# Tuning a minibinder against a TIGR03067 domain protein

A tyrosine stands on one of the target's β-strands, offering a ring for nonpolar side chains to lean on and a hydroxyl for polar ones to meet. It belongs to a TIGR03067 domain-containing protein from Thermodesulfobacteriota, paired here with an 84-residue minibinder. All the structures and binding effects described below were computed, not measured.

Target sequence: MAAFMKPKRITLWAIMVFCLALMQMAADAAGAQPANFNVIAGKWARIDGNYTLRVEDVTSQGAANVHYFNPGEIHVAENQISTQEGRIKLFVKLQDKGYPGCTYNLLYYPGQDALAGVYYQAALGQTYNVVFVRK

Starting binder: QEISETAAFLLELFAKSSPKAARAKLKDRGYSPRRVRRYMRMYYSYRAVYPNPEFPDYDDDAADADFDDDFSDPADAPDPLDDQ

That tyrosine is the target's Tyr109. At the start, the binder's first helix lay against it and against Ala114, Ala116 and Val118. The third helix covered the target's Ile47, Val131 and Val133, and a long, acidic tail reached Tyr51 and Tyr128. Each variant was built on the running best and compared with it.

## 1. F14Y

F14Y was predicted to reduce affinity. The binder's Phe14, in the first helix, rested on the target's Ile47, and tyrosine did the same. The binder shifted, and its tail picked up contacts with the target's Tyr119 and Gly98. The added hydroxyl may have been a poor fit for nonpolar surroundings, though the contacts alone did not explain the loss.

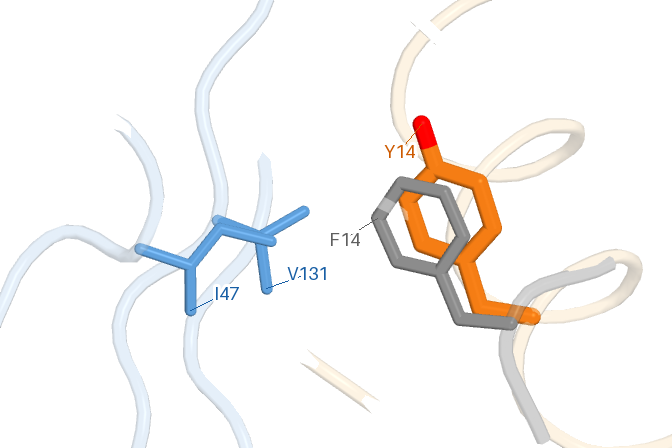
F14Y near Ile47 and Val131, with the old side chain in gray, the new one in orange and target residues in blue. Only one of the repeated predictions is pictured each time, with dashes for its possible hydrogen bonds; the text follows the consensus of the predictions, so the two can differ.

## 2. D28E+N52D+Y58F

The binder with D28E+N52D+Y58F was expected to bind about as avidly as the running best. Position 28 sits in the binder's second helix, and 52 and 58 in the loop after the third. None held a lasting contact with the target before or after, which probably explains the tolerance. The starting design stayed in place.

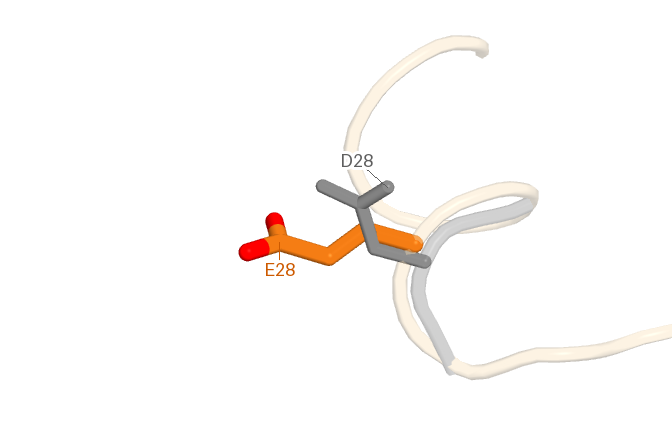
D28E, with no target residue near enough to draw.

## 3. L11F+F14D+D73N

Against the target, L11F+F14D+D73N made for a far worse binder in the model, with no reliable placement. Originally, the binder's Leu11 had nestled among the target's Tyr109, Gln112 and Ala114, Phe14 had covered Ile47, and the backbone of Asp73 had hydrogen-bonded to Tyr51. A bulky ring at 11 or a charge facing Ile47 could each be costly, but the changes could not be separated.

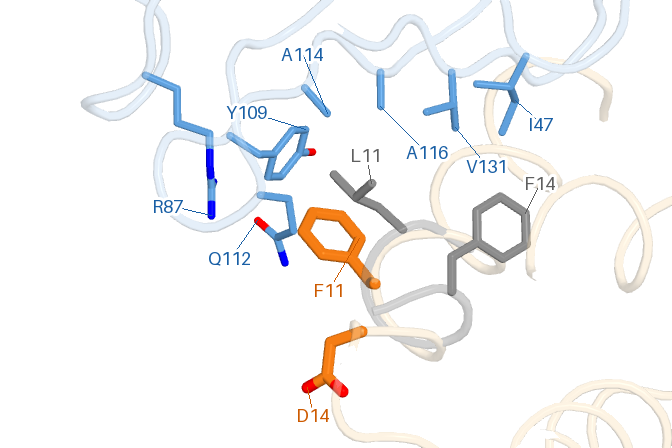
L11F and F14D laid onto the earlier design's pose, among target residues including Ile47, Tyr109, Gln112 and Ala114.

## 4. Q1Y

The prediction for Q1Y was affinity-neutral. Gln1, at the binder's very tip, only grazed the target's Gln84 and Glu85, whereas tyrosine settled against Asn105. Chain ends tend to be mobile, so a contact there may be worth little. The change was not kept.

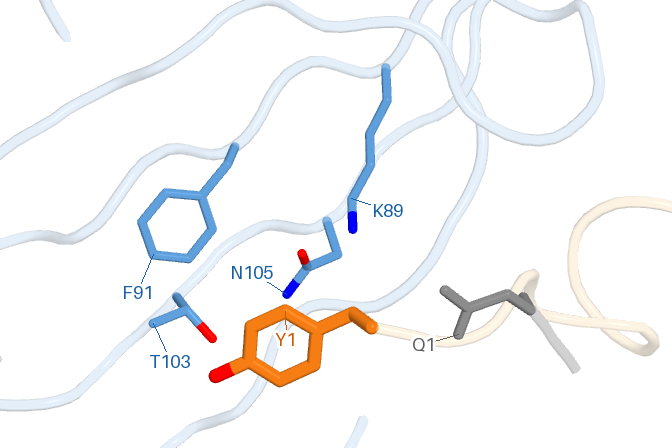
Q1Y near the target's Lys89, Phe91, Thr103 and Asn105, with the old binder laid onto the new pose.

## 5. I3F+A8V+S72G

With I3F+A8V+S72G, the binder was predicted to hold the target less avidly than the running best. In the first helix, position 3 moved from the target's Val118 to Leu107, while Val8 leaned on Tyr109 as alanine had. In the tail, Gly72 gave up serine's faint contact with Tyr51. Extra bulk may have kept the helix from seating well, but no single change could be blamed.

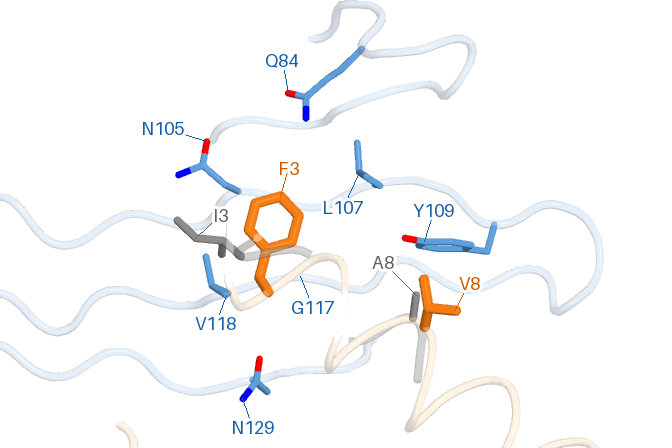
I3F and A8V beside target residues including Leu107, Tyr109 and Val118.

## 6. L11I

L11I left predicted binding essentially unchanged. Isoleucine met the same target residues as leucine: Tyr109, Gln112 and Ala114. The pose moved, and the binder's Ile3 gained a contact with the target's Gln84. This spot apparently accepted either branched side chain of this size, and leucine stayed.

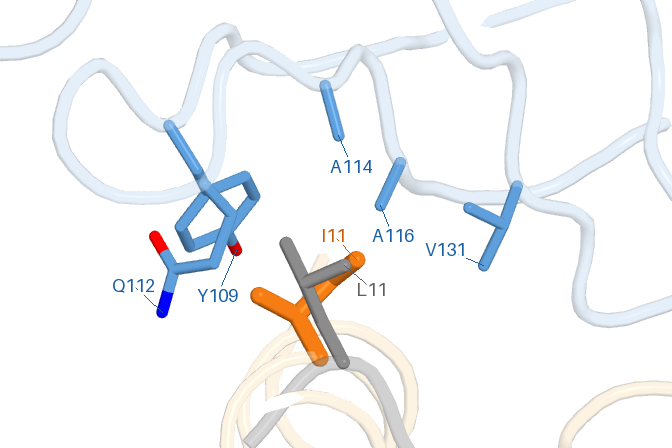
L11I among the target's Tyr109, Gln112, Ala114, Ala116 and Val131.

## 7. F14V+S72Y+A75V

F14V+S72Y+A75V came out as affinity-reducing in the calculation. The binder's Val14 no longer reached the target's Ile47 and merely brushed Gln112. In the tail, Tyr72 found no stable partner, while Val75 gained the target's Tyr99. New hydrogen bonds from the binder's Tyr46 and Tyr50 to the target's Gln112 backbone and Asp113 did not rescue the variant. Losing the ring at 14 was a plausible cause, though not an isolated one.

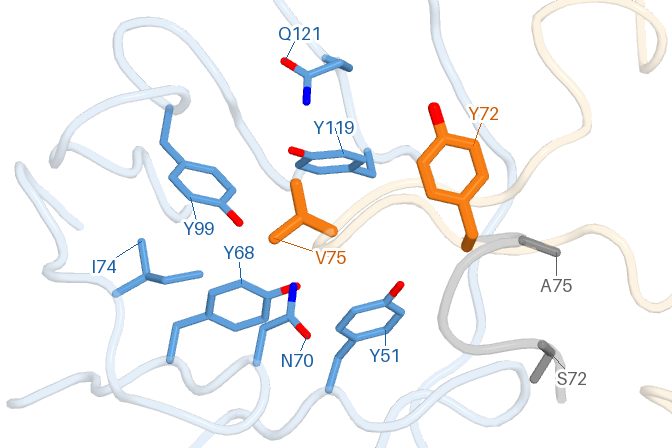
A75V and S72Y near target residues including Tyr51, Asn70 and Tyr99, with the old binder laid onto the new pose.

## 8. I3K+A7M+V49L

The binder carrying I3K+A7M+V49L was expected to bind less avidly than the running best, and its position on the target was uncertain. Beforehand, Ile3 had touched the target's Val118, Ala7 had lain against Ala116 and Gly117, and Val49, in the third helix, had met Val133. Alanine and glycine let a helix approach closely, so a long methionine opposite them might have been an obstacle. That remained a guess, and the starting design still stood.

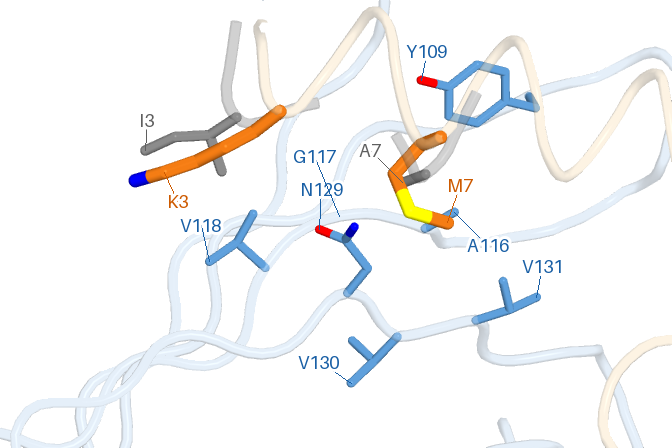
A7M and I3K near target residues including Ala116, Gly117, Val118 and Asn129.

## 9. D73P

Against the target, D73P gave a binder of about the same computed strength. This tail position hydrogen-bonded to the target's Tyr51 through its backbone, and proline preserved the bond while adding side-chain contact. The pose shifted, and the backbone of the binder's Asp76 bonded to the target's Tyr99. The aspartate side chain seemed dispensable, but proline offered no reason to replace it.

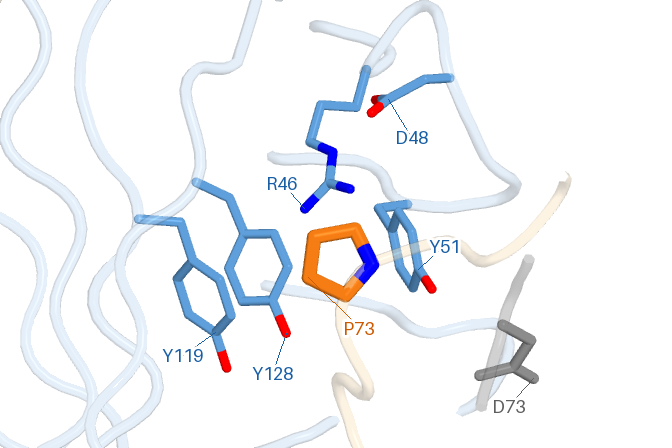
D73P near target residues including Arg46, Asp48 and Tyr51, with the old binder laid onto the new pose.

## 10. A7S

A7S was predicted to enhance affinity. The binder's Ala7 had simply rested on the target's Ala116 and Gly117. Serine stayed against Ala116, touched Tyr109 and hydrogen-bonded to the Gly117 backbone. It was likely small enough for the close approach while satisfying a polar group that a methyl could not.

The binder also resettled. Its Ser4 backbone bonded to the target's Tyr109, Arg38 to the Asn129 backbone and Tyr39 to Asn129, while Phe14 let go of Ile47. A7S became the running best.

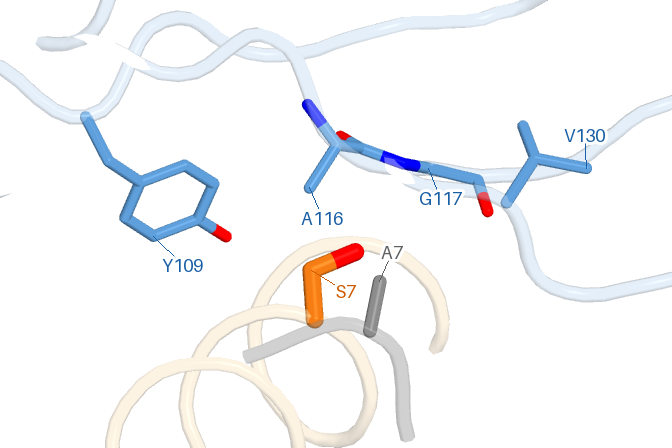
A7S beside the target's Tyr109, Ala116, Gly117 and Val130.

## 11. R35F

With R35F, the modelled binder held on about as avidly as the running best. Neither arginine nor phenylalanine at this third-helix position engaged the target consistently. The binder's Phe14 regained the target's Ile47 without evident benefit, and the change was dropped.

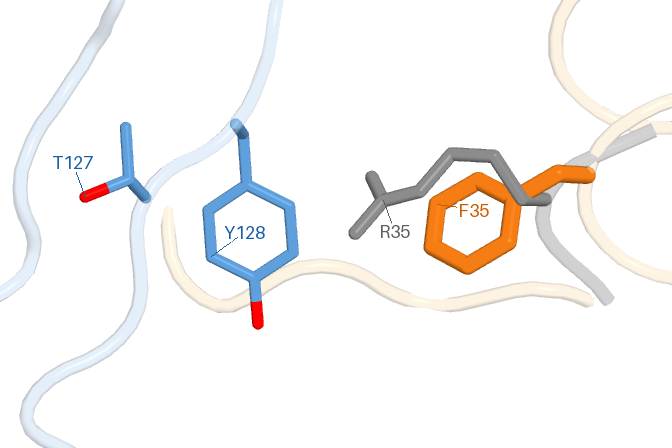
R35F near the target's Thr127 and Tyr128.

## 12. A8V+S45R+P80L

A8V+S45R+P80L made for a worse binder by prediction. Val8 pressed on the target's Tyr109, which Ala8 now barely reached. Arg45, in the third helix, kept serine's packing and hydrogen bond at the target's Ile47, and Leu80 lost proline's light touch on Lys97 and Tyr99.

As the pose shifted, the binder's Ser4 lost its bond to Tyr109 and Tyr46 came off Ile47. A8V had now appeared in two losing variants, which made it a suspect without proving the case.

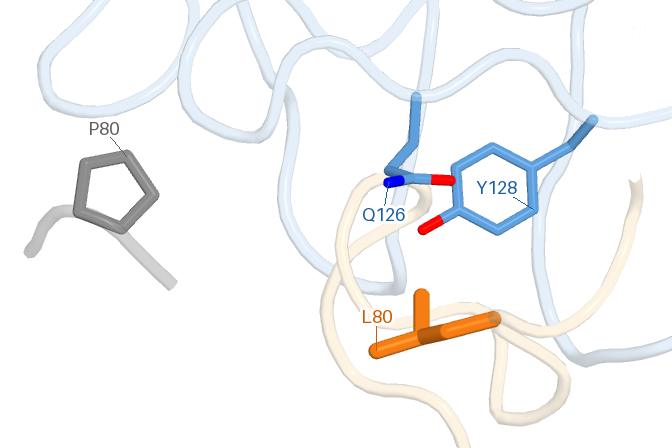
P80L near the target's Gln126 and Tyr128, with the old binder laid onto the new pose.

## 13. I3A+S4Q+Y50I

The computed verdict on I3A+S4Q+Y50I was affinity-enhancing. Ala3 gave up isoleucine's contact with the target's Val118 and bonded to Asn129 through its backbone. Ser4 had hydrogen-bonded to the target's Glu85 and, by its backbone, to Tyr109. The longer Gln4 lay on Leu107 and bonded to Tyr109 and the Ala116 backbone. Just past the third helix, Ile50 only skimmed the target's Val133, where tyrosine had sat firmly.

The binder's Ser7 also traded its Tyr109 contact for packing on Gly117 and a bond to Asn129, and Ala8 settled on Tyr109. The binder's Arg38 lost its Asn129 bond but escaped the like charge of the target's Arg46. A better-seated first helix was a reasonable explanation, although credit belonged to the set. All three changes joined A7S in the running best.

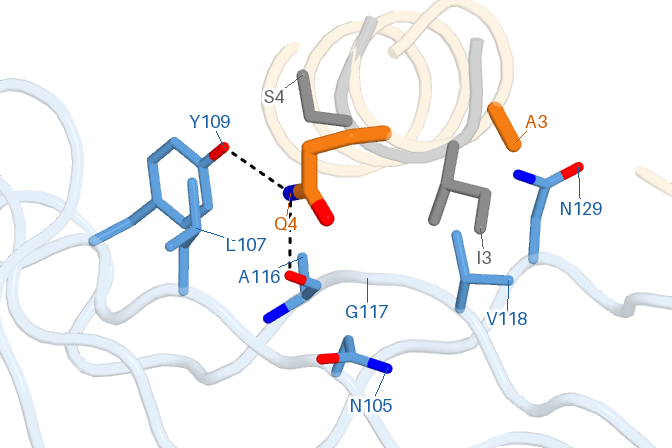
S4Q and I3A near target residues including Leu107, Tyr109, Ala116 and Asn129, with the old binder laid onto the new pose.

## 14. E12D

The binder with E12D was expected to bind about as well as the running best. Either acid at this first-helix position only brushed the target's Gln112, so the shorter side chain probably had little to lose. The binder's Met42 slipped off the target's Asp48 at no apparent cost. Glu12 stayed.

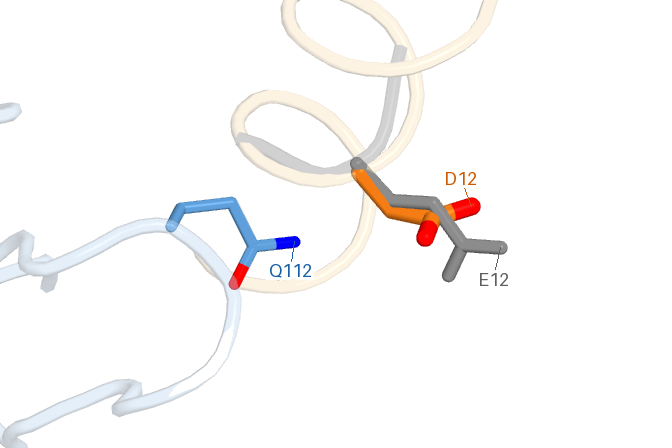
E12D beside the target's Gln112.

## 15. T6L+Y39N+D79W

Against the target, T6L+Y39N+D79W made for a much worse predicted binder. Leu6 touched the target's Asn129 as threonine had, but Asn39, in the third helix, lost tyrosine's hydrogen bond to it. In the tail, Asp79 had rested on the target's Tyr99, whereas tryptophan hardly reached Tyr128. The bond from the binder's Gln4 to Tyr109 disappeared too. Weakened polar anchoring could explain the drop, with each change's share unknown.

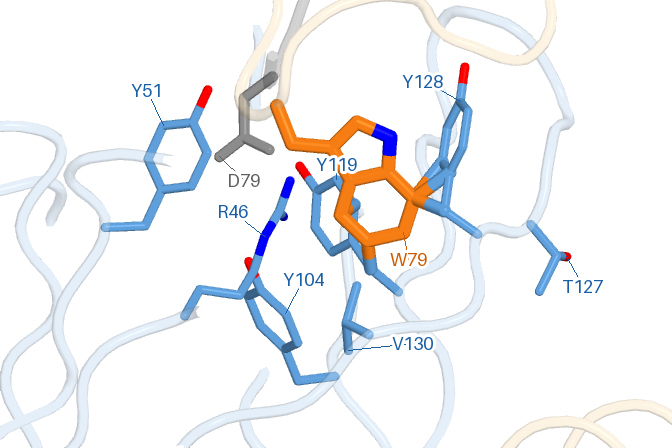
D79W among target residues including Arg46, Tyr51, Tyr119 and Tyr128.

## 16. L11M

L11M was predicted to reduce affinity sharply. The binder's Leu11 sat among the target's Tyr109, Gln112, Ala114 and Ala116; methionine left Ala114 and reached Val131. Further along the helix, Gln4 exchanged its bonds to Tyr109 and the Ala116 backbone for one to the Asn105 backbone, and Ser7 stopped packing on Gly117.

Since isoleucine had been tolerated in the starting design, shape seemed to matter more than hydrophobicity alone. The longer, unbranched chain may have nudged the helix out of register.

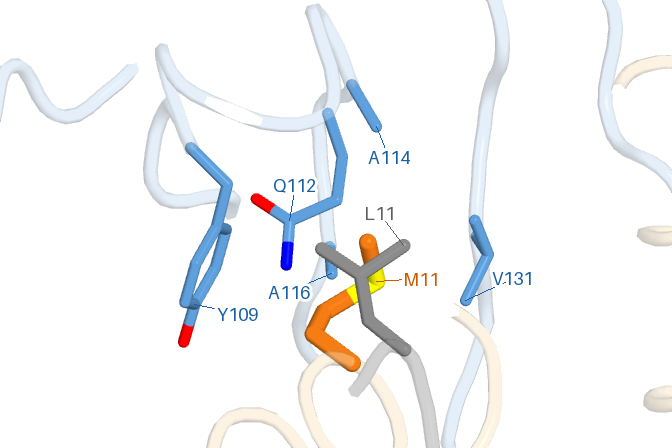
L11M among the target's Tyr109, Gln112, Ala114, Ala116 and Val131.

## 17. V49L

The binder with V49L was expected to bind more avidly than the running best. Its Val49 had touched only the target's Val133, but leucine spanned both Val133 and Ile47, and the neighboring Ile50 closed onto Val133. The extra reach probably covered this nonpolar patch more fully.

V49L was carried forward. Its earlier loss in variant 8 therefore likely reflected the accompanying changes or the different background.

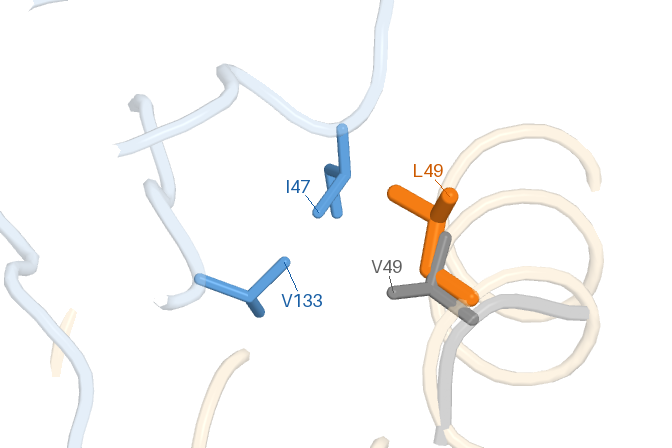
V49L beside the target's Ile47 and Val133.

## 18. P80A

P80A made little difference to modelled binding. The binder's Pro80 lay on the target's Gln121 and Leu124, while alanine moved to Tyr99 and the adjacent Asp79 bonded to Tyr68. The tail appeared to swap one loose arrangement for another, and proline was retained.

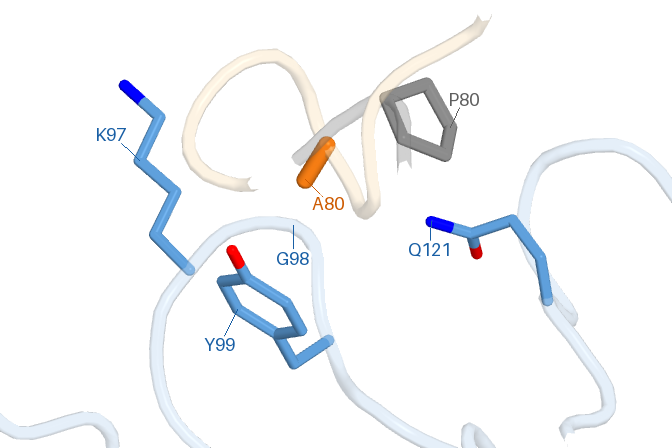
P80A near the target's Lys97, Gly98, Tyr99 and Gln121, with the old binder laid onto the new pose.

## What this target wants

The best design overall was variant 17, carrying I3A+S4Q+A7S+V49L+Y50I. It was predicted to bind far better than the start, with a confidently modelled interface.

Final binder: QEAQETSAFLLELFAKSSPKAARAKLKDRGYSPRRVRRYMRMYYSYRALIPNPEFPDYDDDAADADFDDDFSDPADAPDPLDDQ

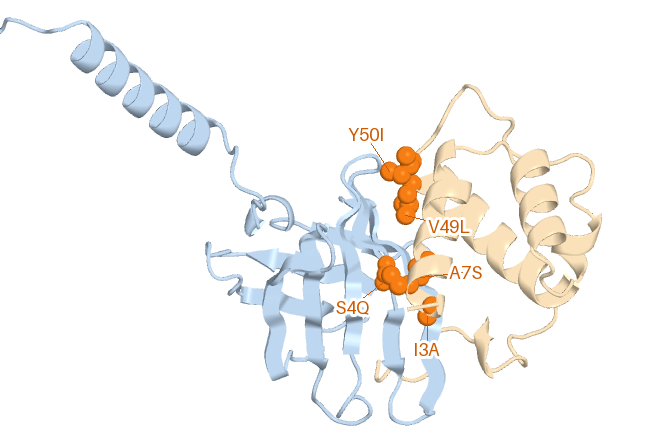
The whole final complex, with the target in pale blue, the binder in pale orange and side chains that differ from the start as orange spheres.

The predictions favored a first helix lying close against the target from Leu107 to Gly117 and at Asn129. That meant a small hydrogen-bonding serine at binder position 7 and a branched aliphatic residue at 11. The best design also had a small Ala3 and a Gln4 reaching Tyr109 and the Ala116 backbone, though these were only tested together with Ile50.

On the target's nonpolar Ile47 and Val133, the predictions favored leucine at binder position 49 and phenylalanine at 14, alongside Met42, Tyr46 and Ile50. The tail changed partners readily, and neither single change there improved predicted binding.

The clearest things to avoid were methionine at 11 and tyrosine at 14, each unfavorable alone. Bulkier residues at 3, 7 and 8, and the loss of Tyr39, appeared only in losing combinations, so they called for caution rather than a firm rule.